Interviewer: The site on this Streptomyces protease inhibitor, an I42 family protein, is mostly strands, mixing greasy side chains with polar ones and exposed backbone. How does a nanobody satisfy all of these at once?

The target sequence is: MTREGPTSEVTAFGGSVVIQLPESPTTGYRWELEGENDRVHIASSTFEEIRHAERLAGGGGMRIVRLDVIGAEPLRLGFALRRQWDTEPIERRVVVVTFAD

The starting nanobody is: QVQLVESGGGLVQAGGSLRLSCAASGRTLDYYIIGWFRQAPGKEREIVGAIFFFVGIPYYADSVRGRVTISRDYAQNTVYLQMNSLKPEDTAVYYCAADNGFAIGSGRPPSSFDYWGQGTQVTVSS

Backbone model:
């Protein structure tokens, strides 16, 4: 069963959006943007480890996704957390991008 | 709960500089976005900029781009707003705010921020 995670809303004036998503890559779970969308380009996806936090499991941190987005209509971006071999994610999150005039 | 306290406001002459601080207590800000907002007399509250506290990636509103820097001290749980080349139109009460969201674009609405400081007055004289 896939968990429905939070939704975050942002406004994009210059077409850039930065997203941070909690991740433990040593478990094999990775966040990925769902679907193909001509309005969205992934400029980078990097992992930043949390080293000083009260993290007992180790290997945890943040997946940082930088996106370039275009257009004027609201854009709904879905992210899914799964292992490469899974068919179903364990969590989904949504970012809603609006464009100011 | 997150509690935010701004400091560093005051009176400064046009062309001068100020550094504002936003100290947080209650919990770590690892998953928080910290925003700086301002409200001039008779105007609505507007964003100045924001930062992902964990990674230190900032965003700046166009009205202040090039004149401000947002940074953080991870160990002290504190965010800073350095303002340079101040103008009389920068006169406002400055607020920091915390949001448990996970995305930053070129702006975020004030309504998305859950925790707010009491504000610190910045007055820029001509």
């Amino acid at each position: 069963m896939t968990r429905e995670g939070p939704t975050s809303e942002v406004t994009a004036f210059g077409g850039s959006v930065v997203i941070q998503l909690p991740e433990s890559p040593t478990t094999g779970y990775r966040w990925e943007l769902e679907g193909e969308n001509d309005r969205v380009h992934i400029a980078s996806s990097t992992f930043e480890e949390i080293r000083h936090a009260e993290r007992l499991a180790g290997g945890g941190g943040m997946r940082i996704v930088r996106l370039d987005v275009i257009g004027a209509e609201p854009l709904r971006l879905g992210f899914a957390l799964r292992r490469q071999w899974d068919t179903e994610p364990i969590e989904r999150r949504v970012v809603v991008v609006t464009f100011a005039d | 709960q997150v509690q935010l306290v701004e400091s560093g406001g005051g009176l400064v002459q046009a062309g001068g500089s100020l550094r504002l601080s936003c100290a947080a207590s209650g919990r770590t800000l690892d998953y928080y976005i910290i925003g700086w907002f301002r409200q001039a007399p008779g105007k609505e509250r507007e964003i100045v900029g924001a930062i992902f506290f964990f990674v230190g990636i900032p965003y700046y509103a166009d009205s202040v781009r090039g004149r401000v820097t947002i940074s953080r001290d991870y160990a002290q749980n504190t965010v800073y707003l350095q303002m340079n080349s101040l103008k009389p139109e920068d006169t406002a009460v400055y607020y920091c705010a915390a949001d448990n969201g996970f995305a930053i674009g070129s702006g975020r609405p004030p309504s998305s921020f859950d925790y707010w400081g009491q504000g610190t007055q910045v007055t820029v004289s001509s």

Designer: Every structure and outcome here is computed, and none is confirmed by experiment. Numbering is sequential along each chain, with no antibody scheme. Each variant is compared with the parent, the best design up to that point.

Interviewer: Is it true that Y31S+F102L+S106I would leave binding unaffected?

Designer: No, predicted binding drops sharply, with no reliable pose. In the parent, Y31 in CDR1 rests on target M62. In CDR3, F102 nestles among target residues including L21, R93 and V95, while S106 hydrogen-bonds to the target backbone from T11 to F13. Any of the replacements could be responsible.

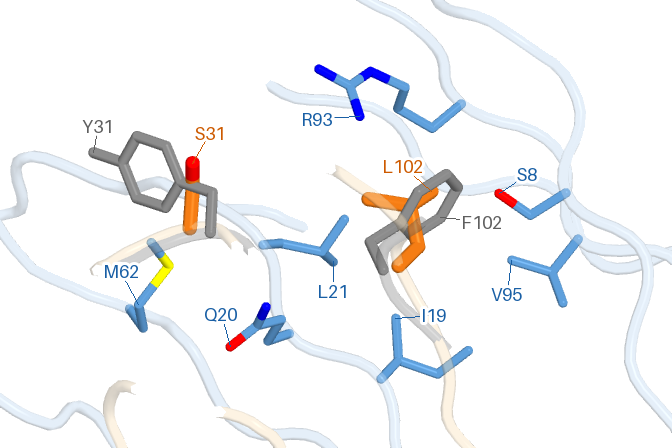
F102L and Y31S near target L21, R93 and M62, with old side chains gray, new ones orange and target residues blue. Each close-up shows one of several predicted models, with close polar atoms joined by dashes; the discussion ignores those that don't recur across predictions.

Interviewer: What does D30Q+Y31F+G107M do to binding?

Designer: It weakens predicted binding. In CDR1, Q30 remains peripheral and F31 adds target I50 to its M62 contact. In CDR3, M107 keeps the backbone bond to target T11 and leans against it, but neighboring S106 loses its bond to target A12. The extra nonpolar contact brings no net benefit.

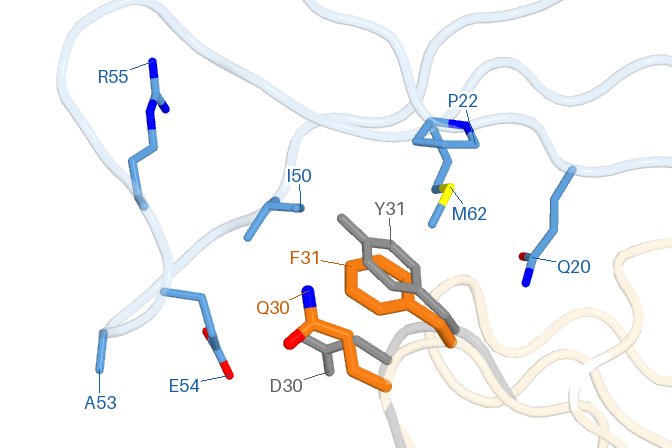
Y31F and D30Q near target I50 and M62.

Interviewer: Does Y31I+F52M+S106G lose or gain affinity?

Designer: It gains predicted affinity and becomes the parent. I31 still meets target M62, and M52 in CDR2 keeps target V18 and Q20 while releasing I19. G106 retains only the backbone bond to target T11. Binder I57 and A103 newly reach target V18 and V10, respectively, so the loops may settle better, though no single replacement can take the credit.

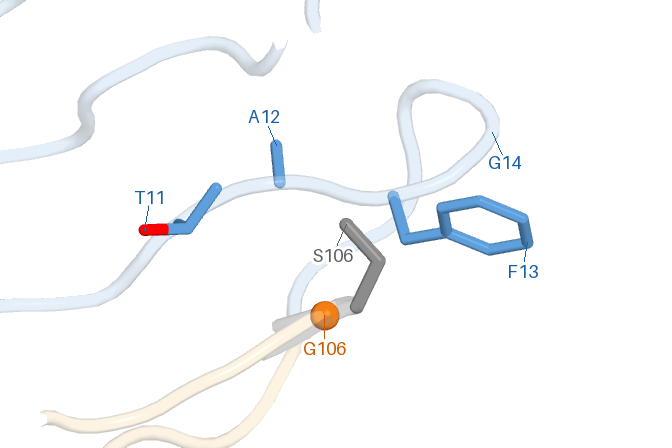
S106G beside target T11, A12 and F13.

Interviewer: Would V55A leave binding unaffected?

Designer: Yes, essentially unaffected in the prediction, and the parent stays. Shortening this CDR2 side chain reduces its contact with target I64 to a graze, suggesting that the contact contributes little.

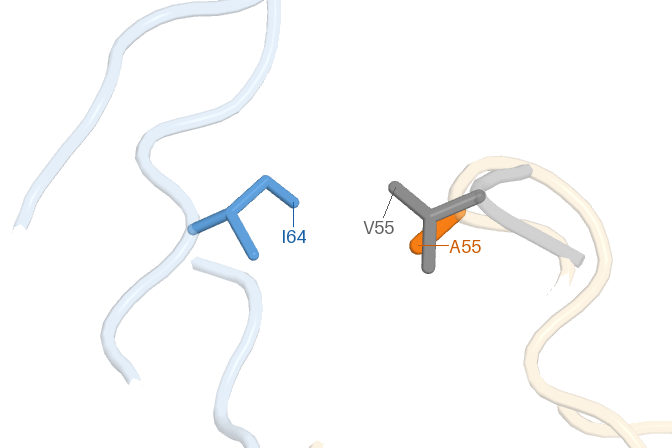
V55A beside target I64.

Interviewer: What happens to binding with M52I+F54D+G106A?

Designer: It is predicted to weaken greatly, and the model cannot place the nanobody reliably. The parent's F54, in CDR2, covers target I50, M62 and I64 next to E48 and E49. Aspartate would put a negative charge beside greasy and acidic groups, a plausible penalty, although the other replacements may contribute.

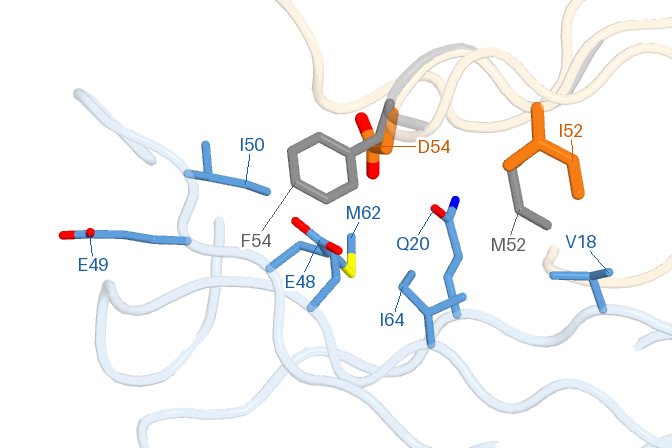
F54D and M52I laid onto the parent's pose, near target V18, Q20, E48, I50 and M62.

Interviewer: Does G107R lose or gain affinity against the parent?

Designer: Neither, by the prediction, so it is not kept. The glycine's backbone bond to target T11 disappears, and arginine only skims target V10 and T11. That bond appears dispensable.

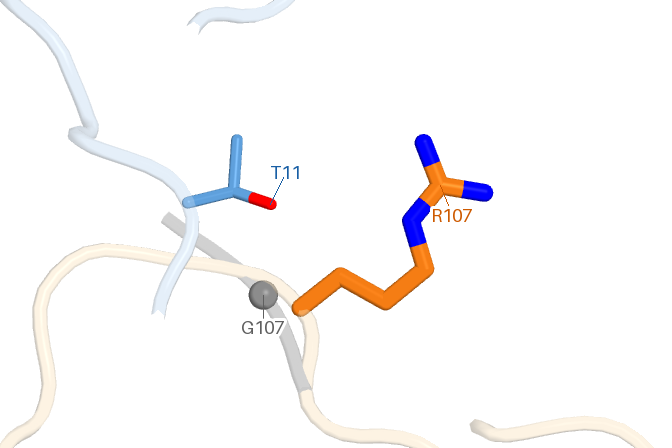
G107R beside target T11.

Interviewer: Is it true that G101F+A103V+G106L would leave binding unaffected?

Designer: No, predicted binding falls steeply, leaving no trustworthy pose. These small CDR3 residues lie along the target: G101 near S8, A103 against V10 and V95, and G106 bonded to T11. Enlarging them together may crowd the loop off the surface.

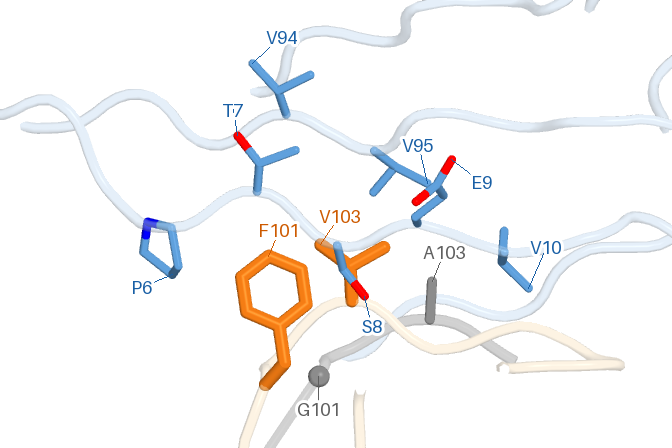
A103V and G101F laid onto the parent's pose, near target S8, V10 and V95.

Interviewer: What does M52E do to binding?

Designer: It greatly weakens predicted binding, and no dependable pose emerges. Methionine lies against target V18 and Q20, as phenylalanine does in the starting design. Glutamate probably pays to shed its water there without finding a positive partner.

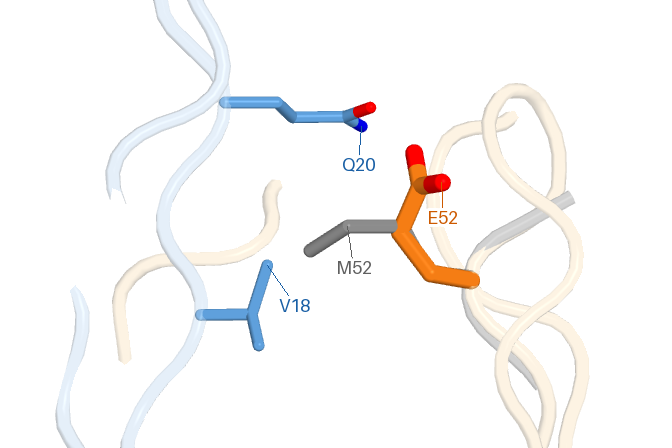
M52E laid onto the parent's pose, near target V18 and Q20.

Interviewer: Does F102W lose or gain affinity?

Designer: It loses a great deal of predicted affinity. Tryptophan keeps the backbone bond to target Q20 and adds contacts with target I19 and V94. However, the T7 contact and S8 hydrogen bond go, and binder A103 leaves target V10. I infer that the larger ring fits only by shifting the loop.

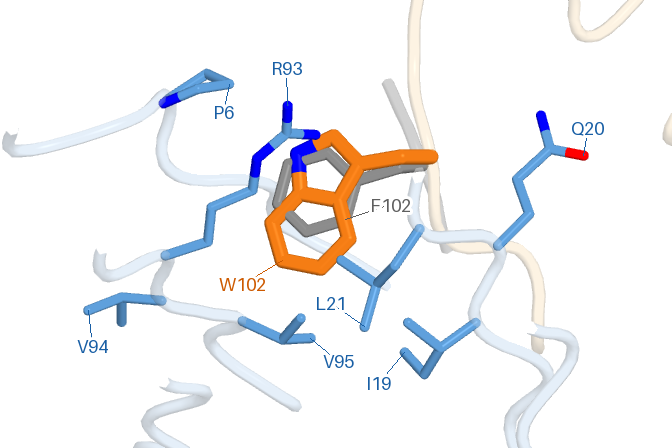
F102W among target P6, I19, L21, R93, V94 and V95.

Interviewer: Would V55S+F102I+G106T leave binding unaffected?

Designer: No, modelled binding is much weaker. S55 only brushes target I64, and I102 no longer reaches target P6, T7 or S8. T106 touches target F13, but positions 106 and 107 both lose their backbone bonds to target T11, and binder R108 loses its bond to target S8. CDR3 seems to loosen along its length.

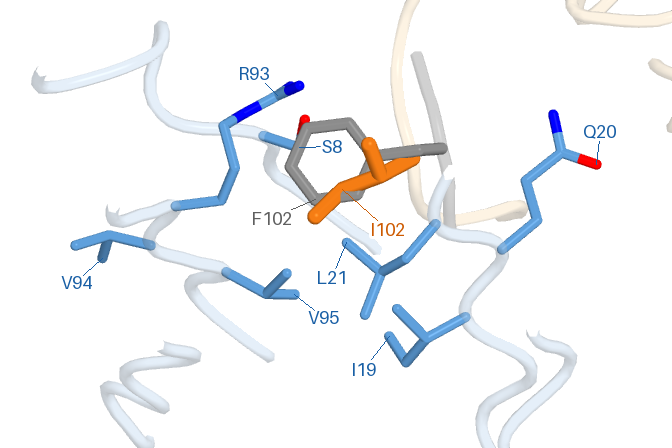
F102I near target I19, L21, R93 and V95.

Interviewer: What does F102I+G106T+G107E do to binding?

Designer: It weakens predicted binding severely. I102 loses target contacts including P6 and V95, T106 moves from target T11 to E9, and E107 finds no lasting partner. Binder I104 also loses its backbone bond to target V18. The loop appears displaced, though the replacements cannot be judged separately.

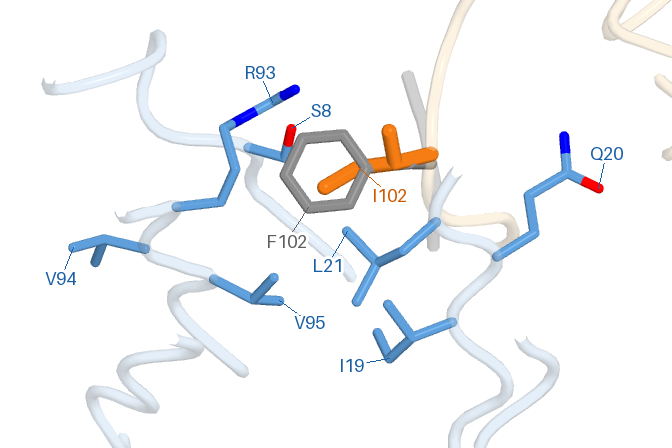
F102I near target S8, L21 and R93.

Interviewer: Does F54W+I57V+F102L lose or gain affinity?

Designer: It loses heavily in the prediction, with no credible docking arrangement. Both phenylalanines with broad target contacts change, and I57 in CDR2, which meets target V18, gets shorter. Without a pose, the cause remains open.

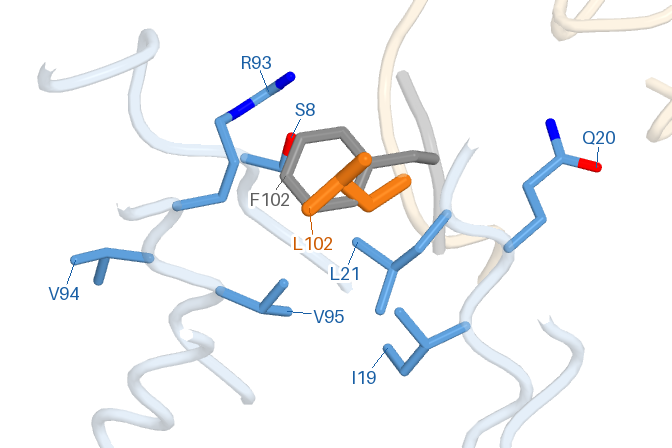
F102L near target S8, L21, R93 and V95.

Interviewer: Is it true that D30R would leave binding unaffected?

Designer: No, predicted binding drops. The aspartate makes only glancing contacts, whereas arginine forms a salt bridge with target E54 and lies against target L56. Meanwhile, binder I31 loses target M62. Reaching that exposed charge may pull CDR1 out of position.

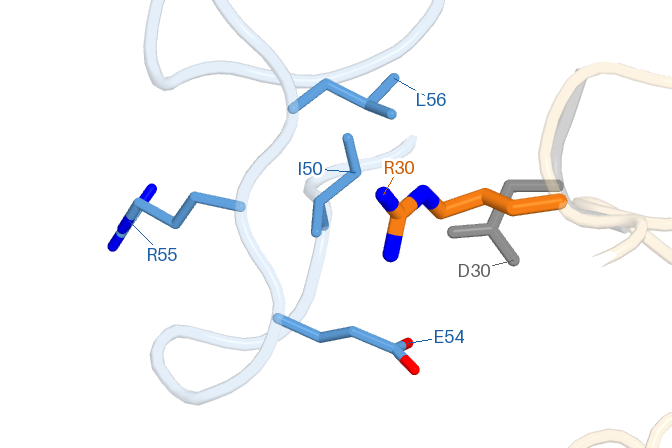
D30R near target E54 and L56.

Interviewer: What does G107A do to binding?

Designer: It greatly strengthens predicted binding and gives us a new parent. The contacts do not explain this well: the backbone bond to target T11 goes, as do the bonds from binder R108 to target S8 and E9, while F102 regains target I19. Alanine may restrict the loop to a favorable shape with little added bulk, a benefit the longer arginine does not show.

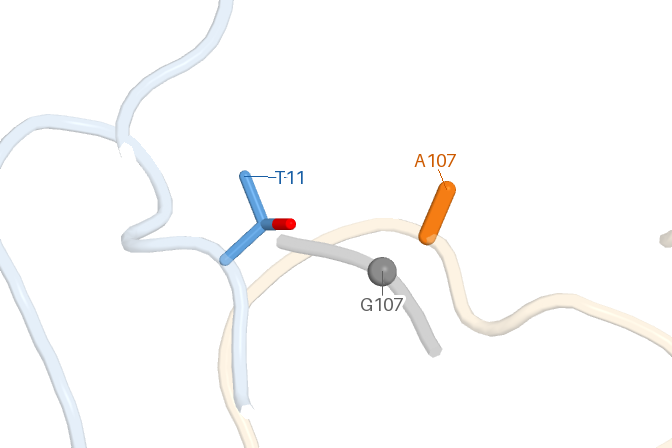
G107A beside target T11.

Interviewer: Does I31E+V55A+G101A lose or gain affinity?

Designer: It gains predicted affinity and is carried forward. E31 and A55 loosen the contacts with target M62 and I64, respectively, and A101, like glycine, hardly reaches target S8. Binder D30 gains a hydrogen bond through its backbone to target Q20, which may help. V55A alone is neutral in the earlier parent, but the source of this gain is unresolved.

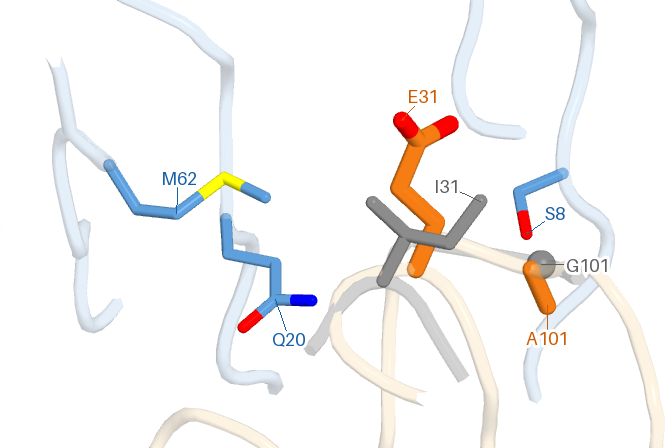
I31E and G101A near target S8, Q20 and M62.

Interviewer: Would F102L by itself leave binding unaffected?

Designer: No, predicted binding plunges. Leucine preserves the hydrogen bonds to target S8 and Q20, but its snug contacts shrink to S8 and R93, abandoning P6, T7, I19, L21 and V95. With those bonds intact, the loss points to the space the phenyl ring fills.

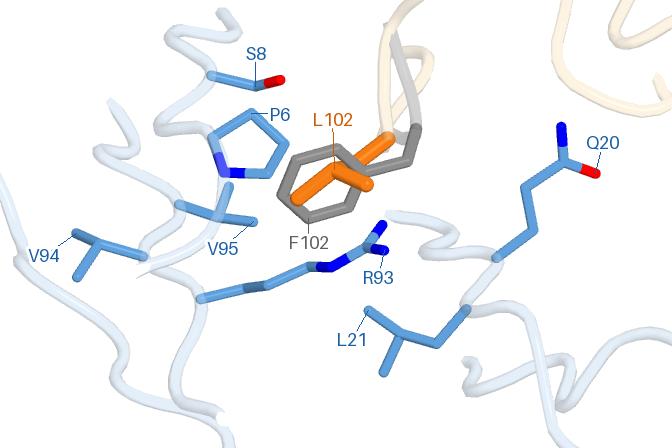
F102L near target P6, S8, L21, R93 and V95.

Interviewer: Which design comes out best overall?

Designer: The one carrying Y31E+F52M+V55A+G101A+S106G+G107A. It is predicted to bind far better than the start, with a confidently modelled interface.

Its sequence is: QVQLVESGGGLVQAGGSLRLSCAASGRTLDEYIIGWFRQAPGKEREIVGAIMFFAGIPYYADSVRGRVTISRDYAQNTVYLQMNSLKPEDTAVYYCAADNAFAIGGARPPSSFDYWGQGTQVTVSS

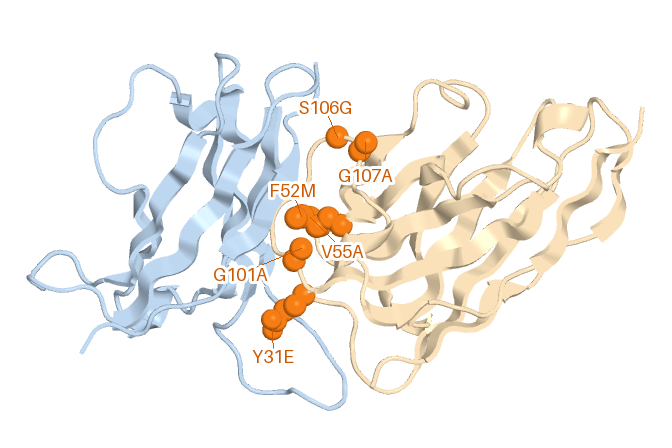
The final complex, with the target pale blue, the binder pale orange and side chains that differ from the start as orange spheres.

Interviewer: So what does this target want from a binder?

Designer: The predictions favor phenylalanine at binder position 102, filling the space among target P6, I19, L21, R93 and V95. Both tryptophan and leucine fare much worse on their own. Around it, CDR3 makes backbone bonds from F102, I104 and G106 to target Q20, V18 and T11, respectively. Small residues appear to suit this loop, with glycine at 106, alanine at 103 and, most clearly, alanine at 107.

In CDR2, the favored design has an uncharged, greasy residue at 52 and phenylalanine at 54 over target I50, M62 and I64, though position 54 is never changed alone. Positions 31 and 55 seem more forgiving, while binder T28, D30 and framework Y74 gather around target H52.

The predictions argue against glutamate at 52, arginine at 30, resizing the side chain at 102 and enlarging several small CDR3 residues together. On this surface, they favor a close fit over simply adding hydrogen bonds or salt bridges.